Designing a minibinder for a Hymenobacter SmpA/OmlA domain protein

Our target is a lipoprotein SmpA/OmlA domain-containing protein from Hymenobacter, possibly just one domain of it. The site is built mostly from beta strands, with loops alongside, and mixes nonpolar and charged side chains.

Here is the target: MVTVNGKSKEPLTVQQLESQLGRPDSISKTTFECAGELETINGPSSRAWYYGQTMYEVNENREILSSFEVTSGKFQGKVGKLTLNRNTTLADVRRFYPVSAKPAKVLYEGRSVEMMSVPLYDKGKRMDDSLDLLFRNGRLQEVIFGSPC

And here is our starting binder, 68 residues long: MPKRFRPRLVYARVRPEEAEETARELRALVRRRFGGPVRPEDIAVEIETVDGLADVRVFFFEPVDEER

Here is the predicted structure of the unmutated complex.
């Protein structure tokens, strides 16, 4: 089970989100779709609410956490015994998930960053869903909730 | 001009013999949808075979346009 700030990832109302975090820093429209099963992930009119780099997906009066940053100290995750915060390293994740996909380097503004996926399990069975981890200089920056096409 | 980029994983689980073609298709999909902002060198592809299936992962920074 994955928790963020000690709570499971559950949909909230927009009012509940604003009561907890205040007004978003910015709002955008999310438009990425993949052919097949991923075409319905966000729906055609979904909005992204940003609190810094932390993103909530909002559709009408419902919201769900899509990704969170760990660099400010405002957000912290946990999956099993692995804590996901700004001190988490690639080595920490590999220690808990030694069979995980190897990191892939991605260029961003001319700088190399690393992405790694952590598999999620339900009753010992590997799920299609994963956590996508972004590292900079070997330290965790952001956690993204990922689903396959 | 995008004002924000977010890291993104797009992946598919396929038979191992389909992995390379799937990688090309997913890369092309990303390029088609995002074009110029997502250059070919900005897309990373990793293939991992687990339990007789191949996980094809495509990592990139997705441009996000903020609304007015």

We infer each mutation's effect from a model's assessment of the interface, so structures and outcomes alike are computed, not measured. Mutations always refer to the binder, and each variant is made from, and compared with, the best design so far.

Variant 1. We begin with L9I, in the binder's first strand, where leucine rests against target D132. The predicted outcome is a much more stable complex, and we keep it. Isoleucine holds that contact and adds target M115, which binder F61 now reaches too. Its branched shape suits a strand and probably fits this nonpolar patch better.

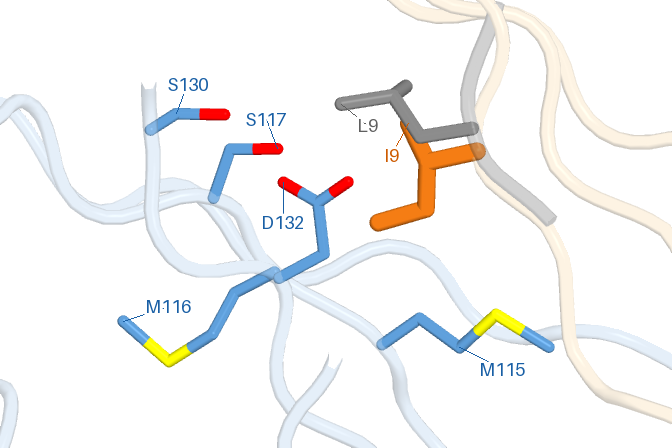
L9I near target M115, S117 and D132, with the old side chain gray, the new one orange and target residues blue. Throughout, dashed lines are the polar contacts of just the one model drawn; the text goes by what most predictions agree on, which may be fewer bonds.

Variant 2. F34L changes a helix residue that lies against target F32. This variant should bind far less tightly, and we drop it. Leucine makes no lasting target contact, and binder F61 loses target M115. A flat ring may matter here, for the interface or for the binder's own packing.

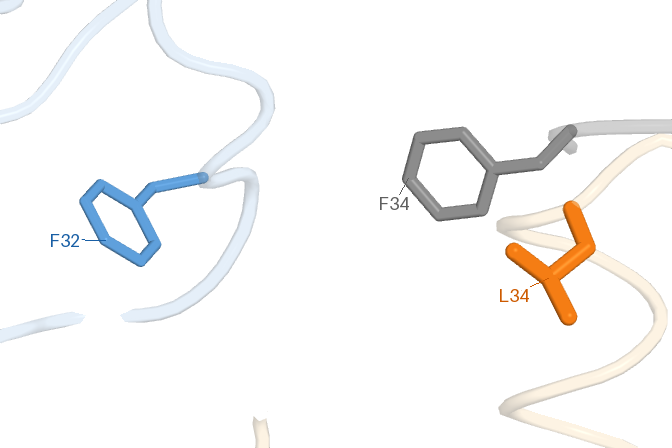
F34L beside target F32.

Variant 3. R6Q+R8K+R13N replaces three first-strand arginines. R6 touches target M55 and S66, R8 touches target F32, and R13 pairs with target D128 near the like-charged R126. Predicted binding is judged far worse, so we move on. The model cannot place this binder reliably, and we cannot single out a mutation.

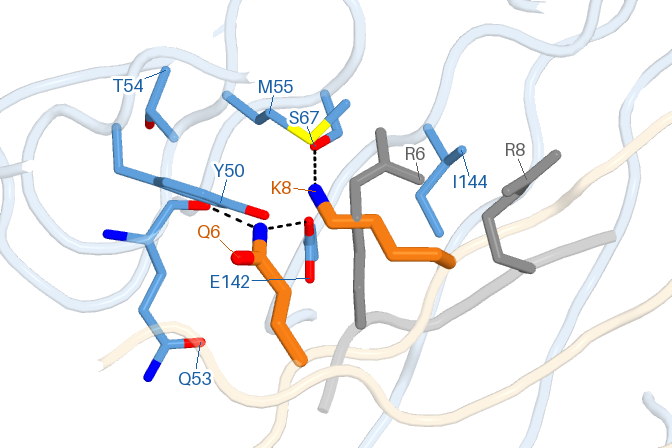
R6Q and R8K, with target Y50, Q53, M55 and E142.

Variant 4. Y11S+V50E+E66V touches all three strands. Y11 contacts target D128 and S147 through C149, V50 leans on target R126, and E66 hydrogen-bonds to target S26. The combination seems to help predicted binding, and all three mutations stay. S11 only grazes target C149, but E50 forms a salt bridge with target R126 and a hydrogen bond with Y121, while V66 nestles against target S26, I27 and Y50. Charge pairing and nonpolar packing plausibly outweigh the lost tyrosine contacts.

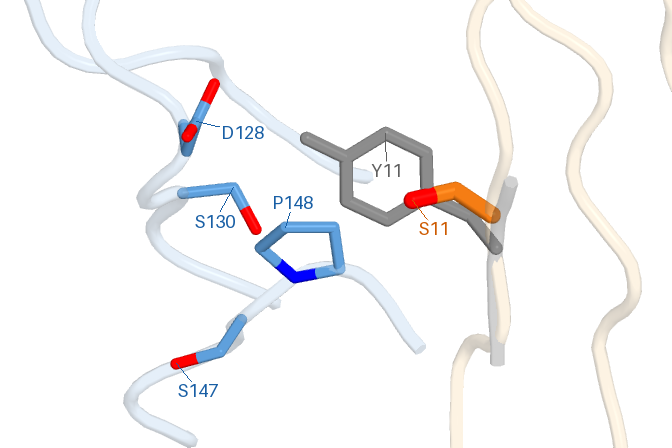
Y11S with target D128, S130, S147 and P148.

Variant 5. If we introduce A12R, at a first-strand position with no consistent target contact, we see about the same predicted binding, and we keep alanine. Arginine finds no lasting partner either, which probably explains the tie.

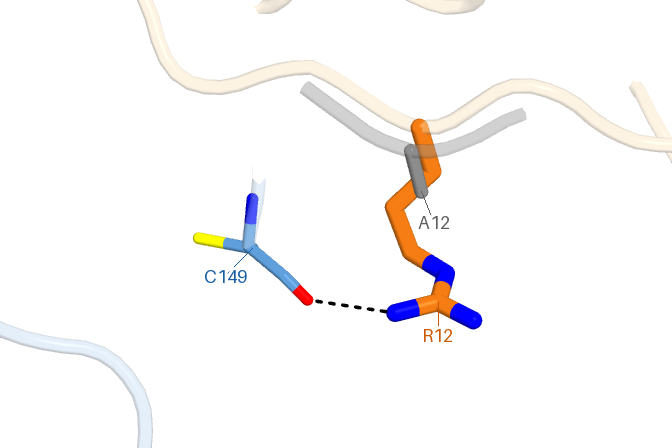
A12R near target C149.

Variant 6. Consider F5L+E50W+F60Y. F5 sits against target Y108, E50 engages target Y121 and R126, and F60 brushes target V106 and M115. The modelled complex is greatly destabilized, and we discard the set. L5 and Y60 keep similar contacts, whereas W50 trades its polar partners for target V99. The lost salt bridge is a reasonable suspect, though it is not isolated.

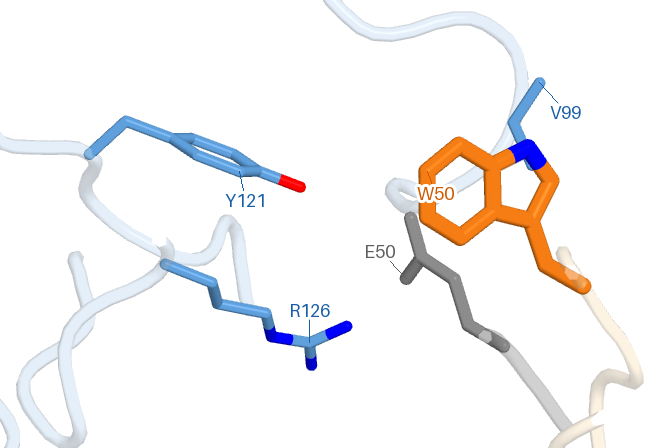
E50W with target V99, Y121 and R126.

Variant 7. In F5A+R6Q+E50R+V66A, the original residues touch target Y108, F32 and M55, Y121 and R126, and the patch around I27, respectively. We expect much weaker binding and take none forward. No dependable pose emerges. Smaller side chains probably sacrifice packing, and R50 could repel target R126.

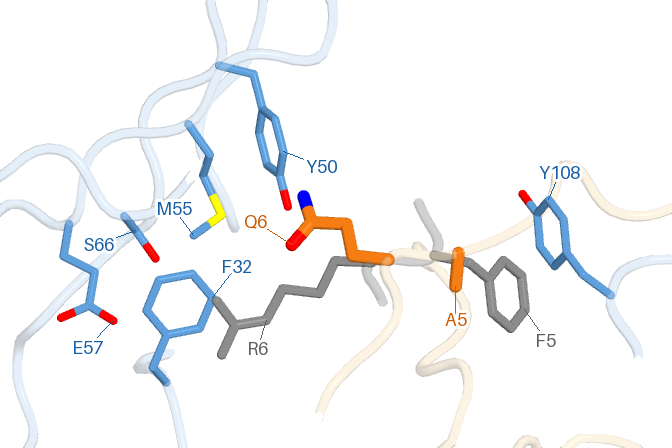
R6Q and F5A, overlaid on the earlier pose, with target F32, Y50, M55 and Y108.

Variant 8. R4K+R8Y+R68K again replaces arginines. R4 contacts target S26, Y50 and G52, R8 hydrogen-bonds to the backbone of target E33, and terminal R68 skims target D25 and S26. Computed binding comes out far worse, and the arginines stay. The placement is too uncertain for contacts to tell us why.

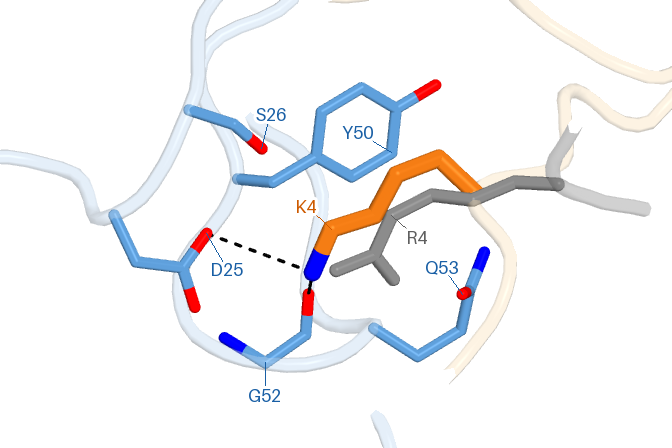
R4K with target S26, Y50, G52 and Q53.

Variant 9. D65E lengthens a third-strand residue that pairs, backbone to backbone, with target K29. It seems not to matter for predicted binding, and we leave it out. Glutamate preserves the pairing, as we might expect of a main-chain bond, although binder E50 loses its hydrogen bond to target Y121.

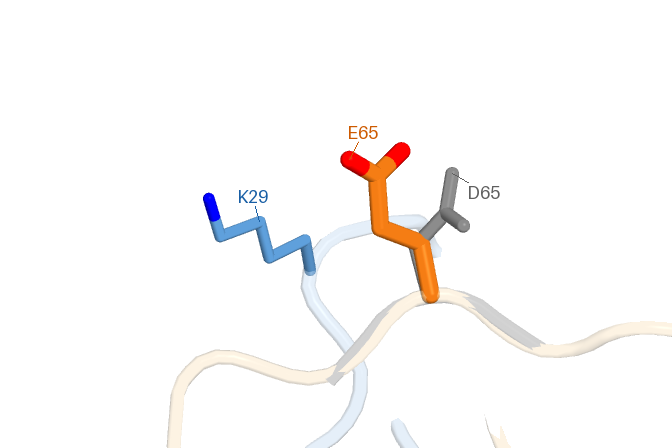
D65E beside target K29.

Variant 10. With L29R, where the helix touches target A35, we see essentially steady predicted binding and retain leucine. Arginine makes no persistent target contact, so the original touch probably contributes little.

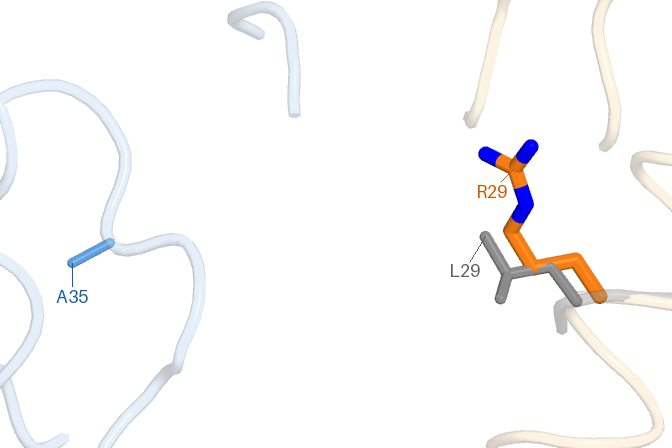
L29R near target A35.

Variant 11. R8H+E50K+R68K alters the backbone bond to target E33, the links to target Y121 and R126, and the light touch on target D25 and S26. The predicted outcome is severe destabilization, so we set it aside. There is no trustworthy pose. Lysine could repel target R126, but R8H and R68K also revisit positions changed in variant 8.

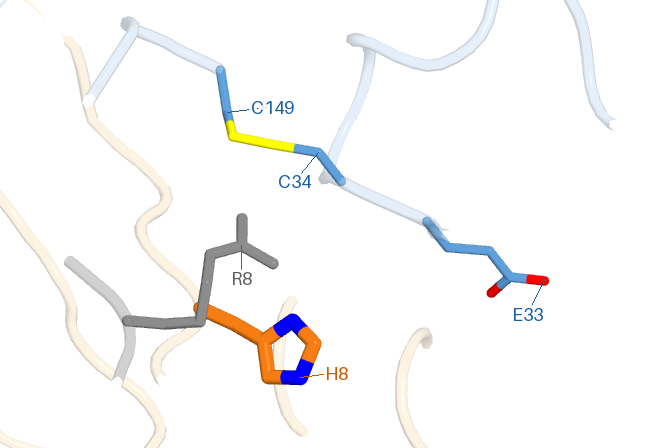
R8H, overlaid on the earlier pose, with target E33, C34 and C149.

Variant 12. Now take F34A+F59Y+V64I+V66P. F34 has no stable target contact at this stage. In the third strand, F59 covers target A104, V106 and M115, V64 meets target S28, and V66 meets target S26, I27 and Y50. The variant should bind far more loosely, and we reject it. The binder shifts, Y59 lies against target K105 and M115, I64 grazes target Y50, and P66 loses contact. Proline may distort the strand, though any of these mutations could contribute.

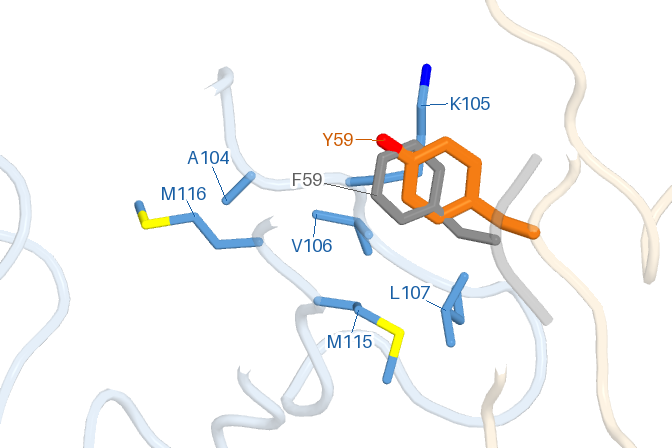
F59Y with target A104, K105, V106 and M115.

Variant 13. R33H+F34L+D65M+R68H spans the helix and tail. R33 bonds to the backbone of target C34, F34 has no regular target partner, D65 pairs with target K29, and R68 brushes target D25 and S26. Predicted binding is judged much poorer, and nothing is kept. The model finds no convincing arrangement. F34L was unfavorable alone and may be so again.

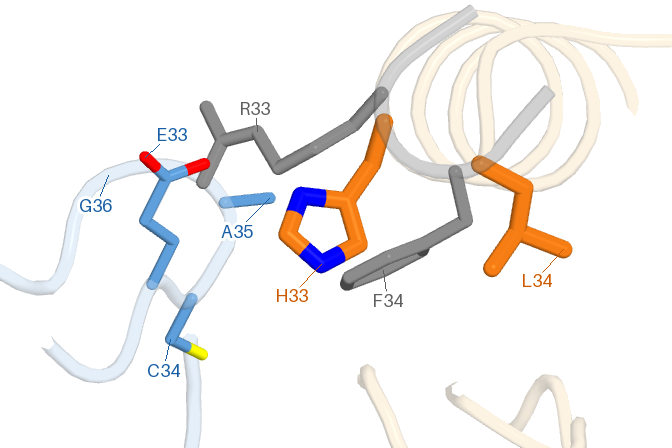
R33H and F34L, overlaid on the earlier pose, with target E33, C34 and A35.

Variant 14. In E50A+F60L+E62D, E50 engages target Y121 and R126, F60 lightly touches target V106 and M115, and E62 has no steady target partner. The set seems to hurt predicted binding badly, and we pass over it. The pose is unreliable. Every variant replacing E50 has fared poorly, which suggests its charge matters, but each carried other mutations.

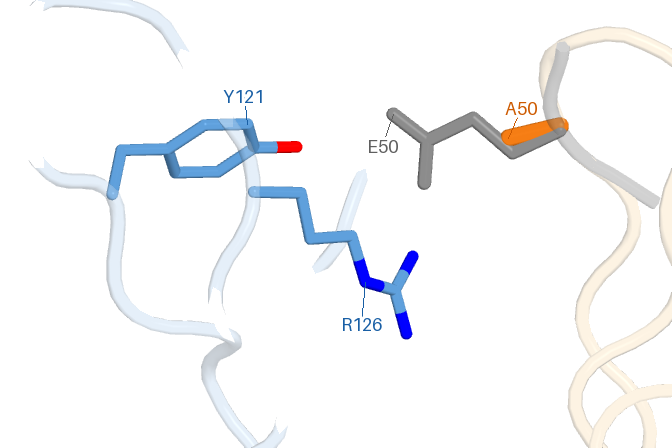
E50A, overlaid on the earlier pose, with target Y121 and R126.

Variant 15. If we introduce R4I, replacing an arginine that lies on target Y50 and hydrogen-bonds to target S26 and G52, we see tighter predicted binding, and we adopt it. Isoleucine keeps only the tyrosine contact, while binder R6 gains target Y50, Q53 and S67. A compact nonpolar side chain may suit the ring and give R6 room.

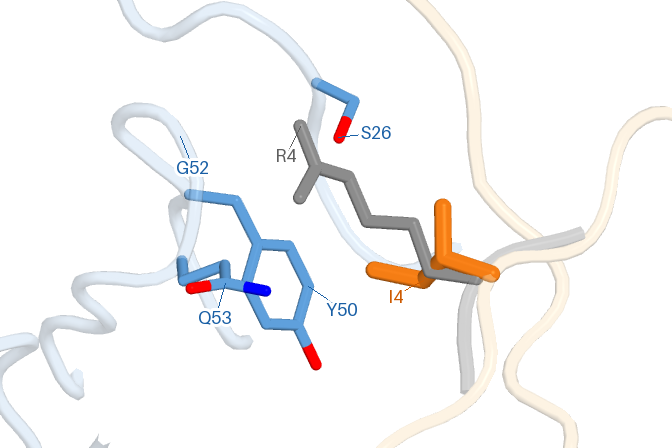
R4I with target S26, Y50, G52 and Q53.

Variant 16. In L29R+F34H+E48I+D65E, neither helix residue currently holds a target contact. Second-strand E48 touches target S100 and the K102 backbone, and D65 pairs with target K29. The predicted outcome is a more stable complex, and we keep the set. I48 packs against target V99, S100 and K102, and binder R57 gains hydrogen bonds to the target backbone at S100 and S117. R29 grazes target C149, H34 has no steady contact, and E65 maintains the pairing. Since L29R and D65E were neutral alone, the packing of I48 is a plausible explanation, though we cannot separate it from F34H or a joint effect.

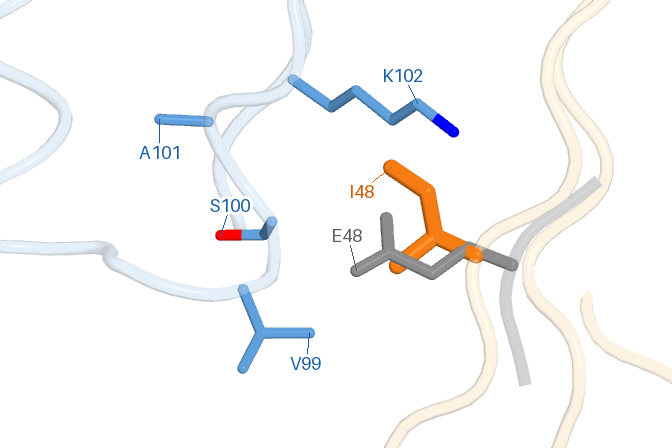
E48I with target V99, S100, A101 and K102.

Our best design overall carries R4I+L9I+Y11S+L29R+F34H+E48I+V50E+D65E+E66V. It has a confidently modelled interface and is predicted to bind far better than the start.

Its sequence is: MPKIFRPRIVSARVRPEEAEETARELRARVRRRHGGPVRPEDIAVEIITEDGLADVRVFFFEPVEVER

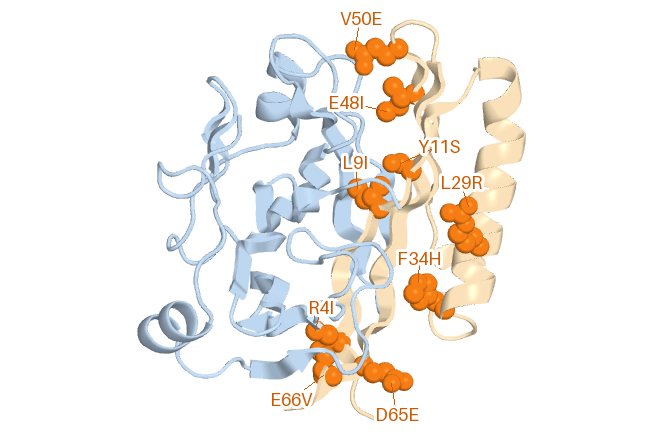
The final complex, with the target pale blue, the binder pale orange and side chains that differ from the start as orange spheres.

So what does this target want? The predictions favor nonpolar cover for its strands: binder P7, I9, F59 and F61 around target M115, binder F5 on target Y108, and binder I4 and V66 on target Y50. The isoleucines at 4 and 9 have the most direct support, and binder I48 extends the packing to target V99.

Around that surface, the predictions favor complementary charges: binder E50 and D55 for target R126, binder E46 for target K102, and binder R6 and R33 for target E142 and E33. They also favor an intact strand at binder positions 65 to 67, pairing with the target backbone at K29 and I27.

They argue against leucine at binder position 34. More tentatively, since these mutations came in groups, they argue against removing the acid at 50, replacing the arginines at 6 and 8, or putting proline at 66.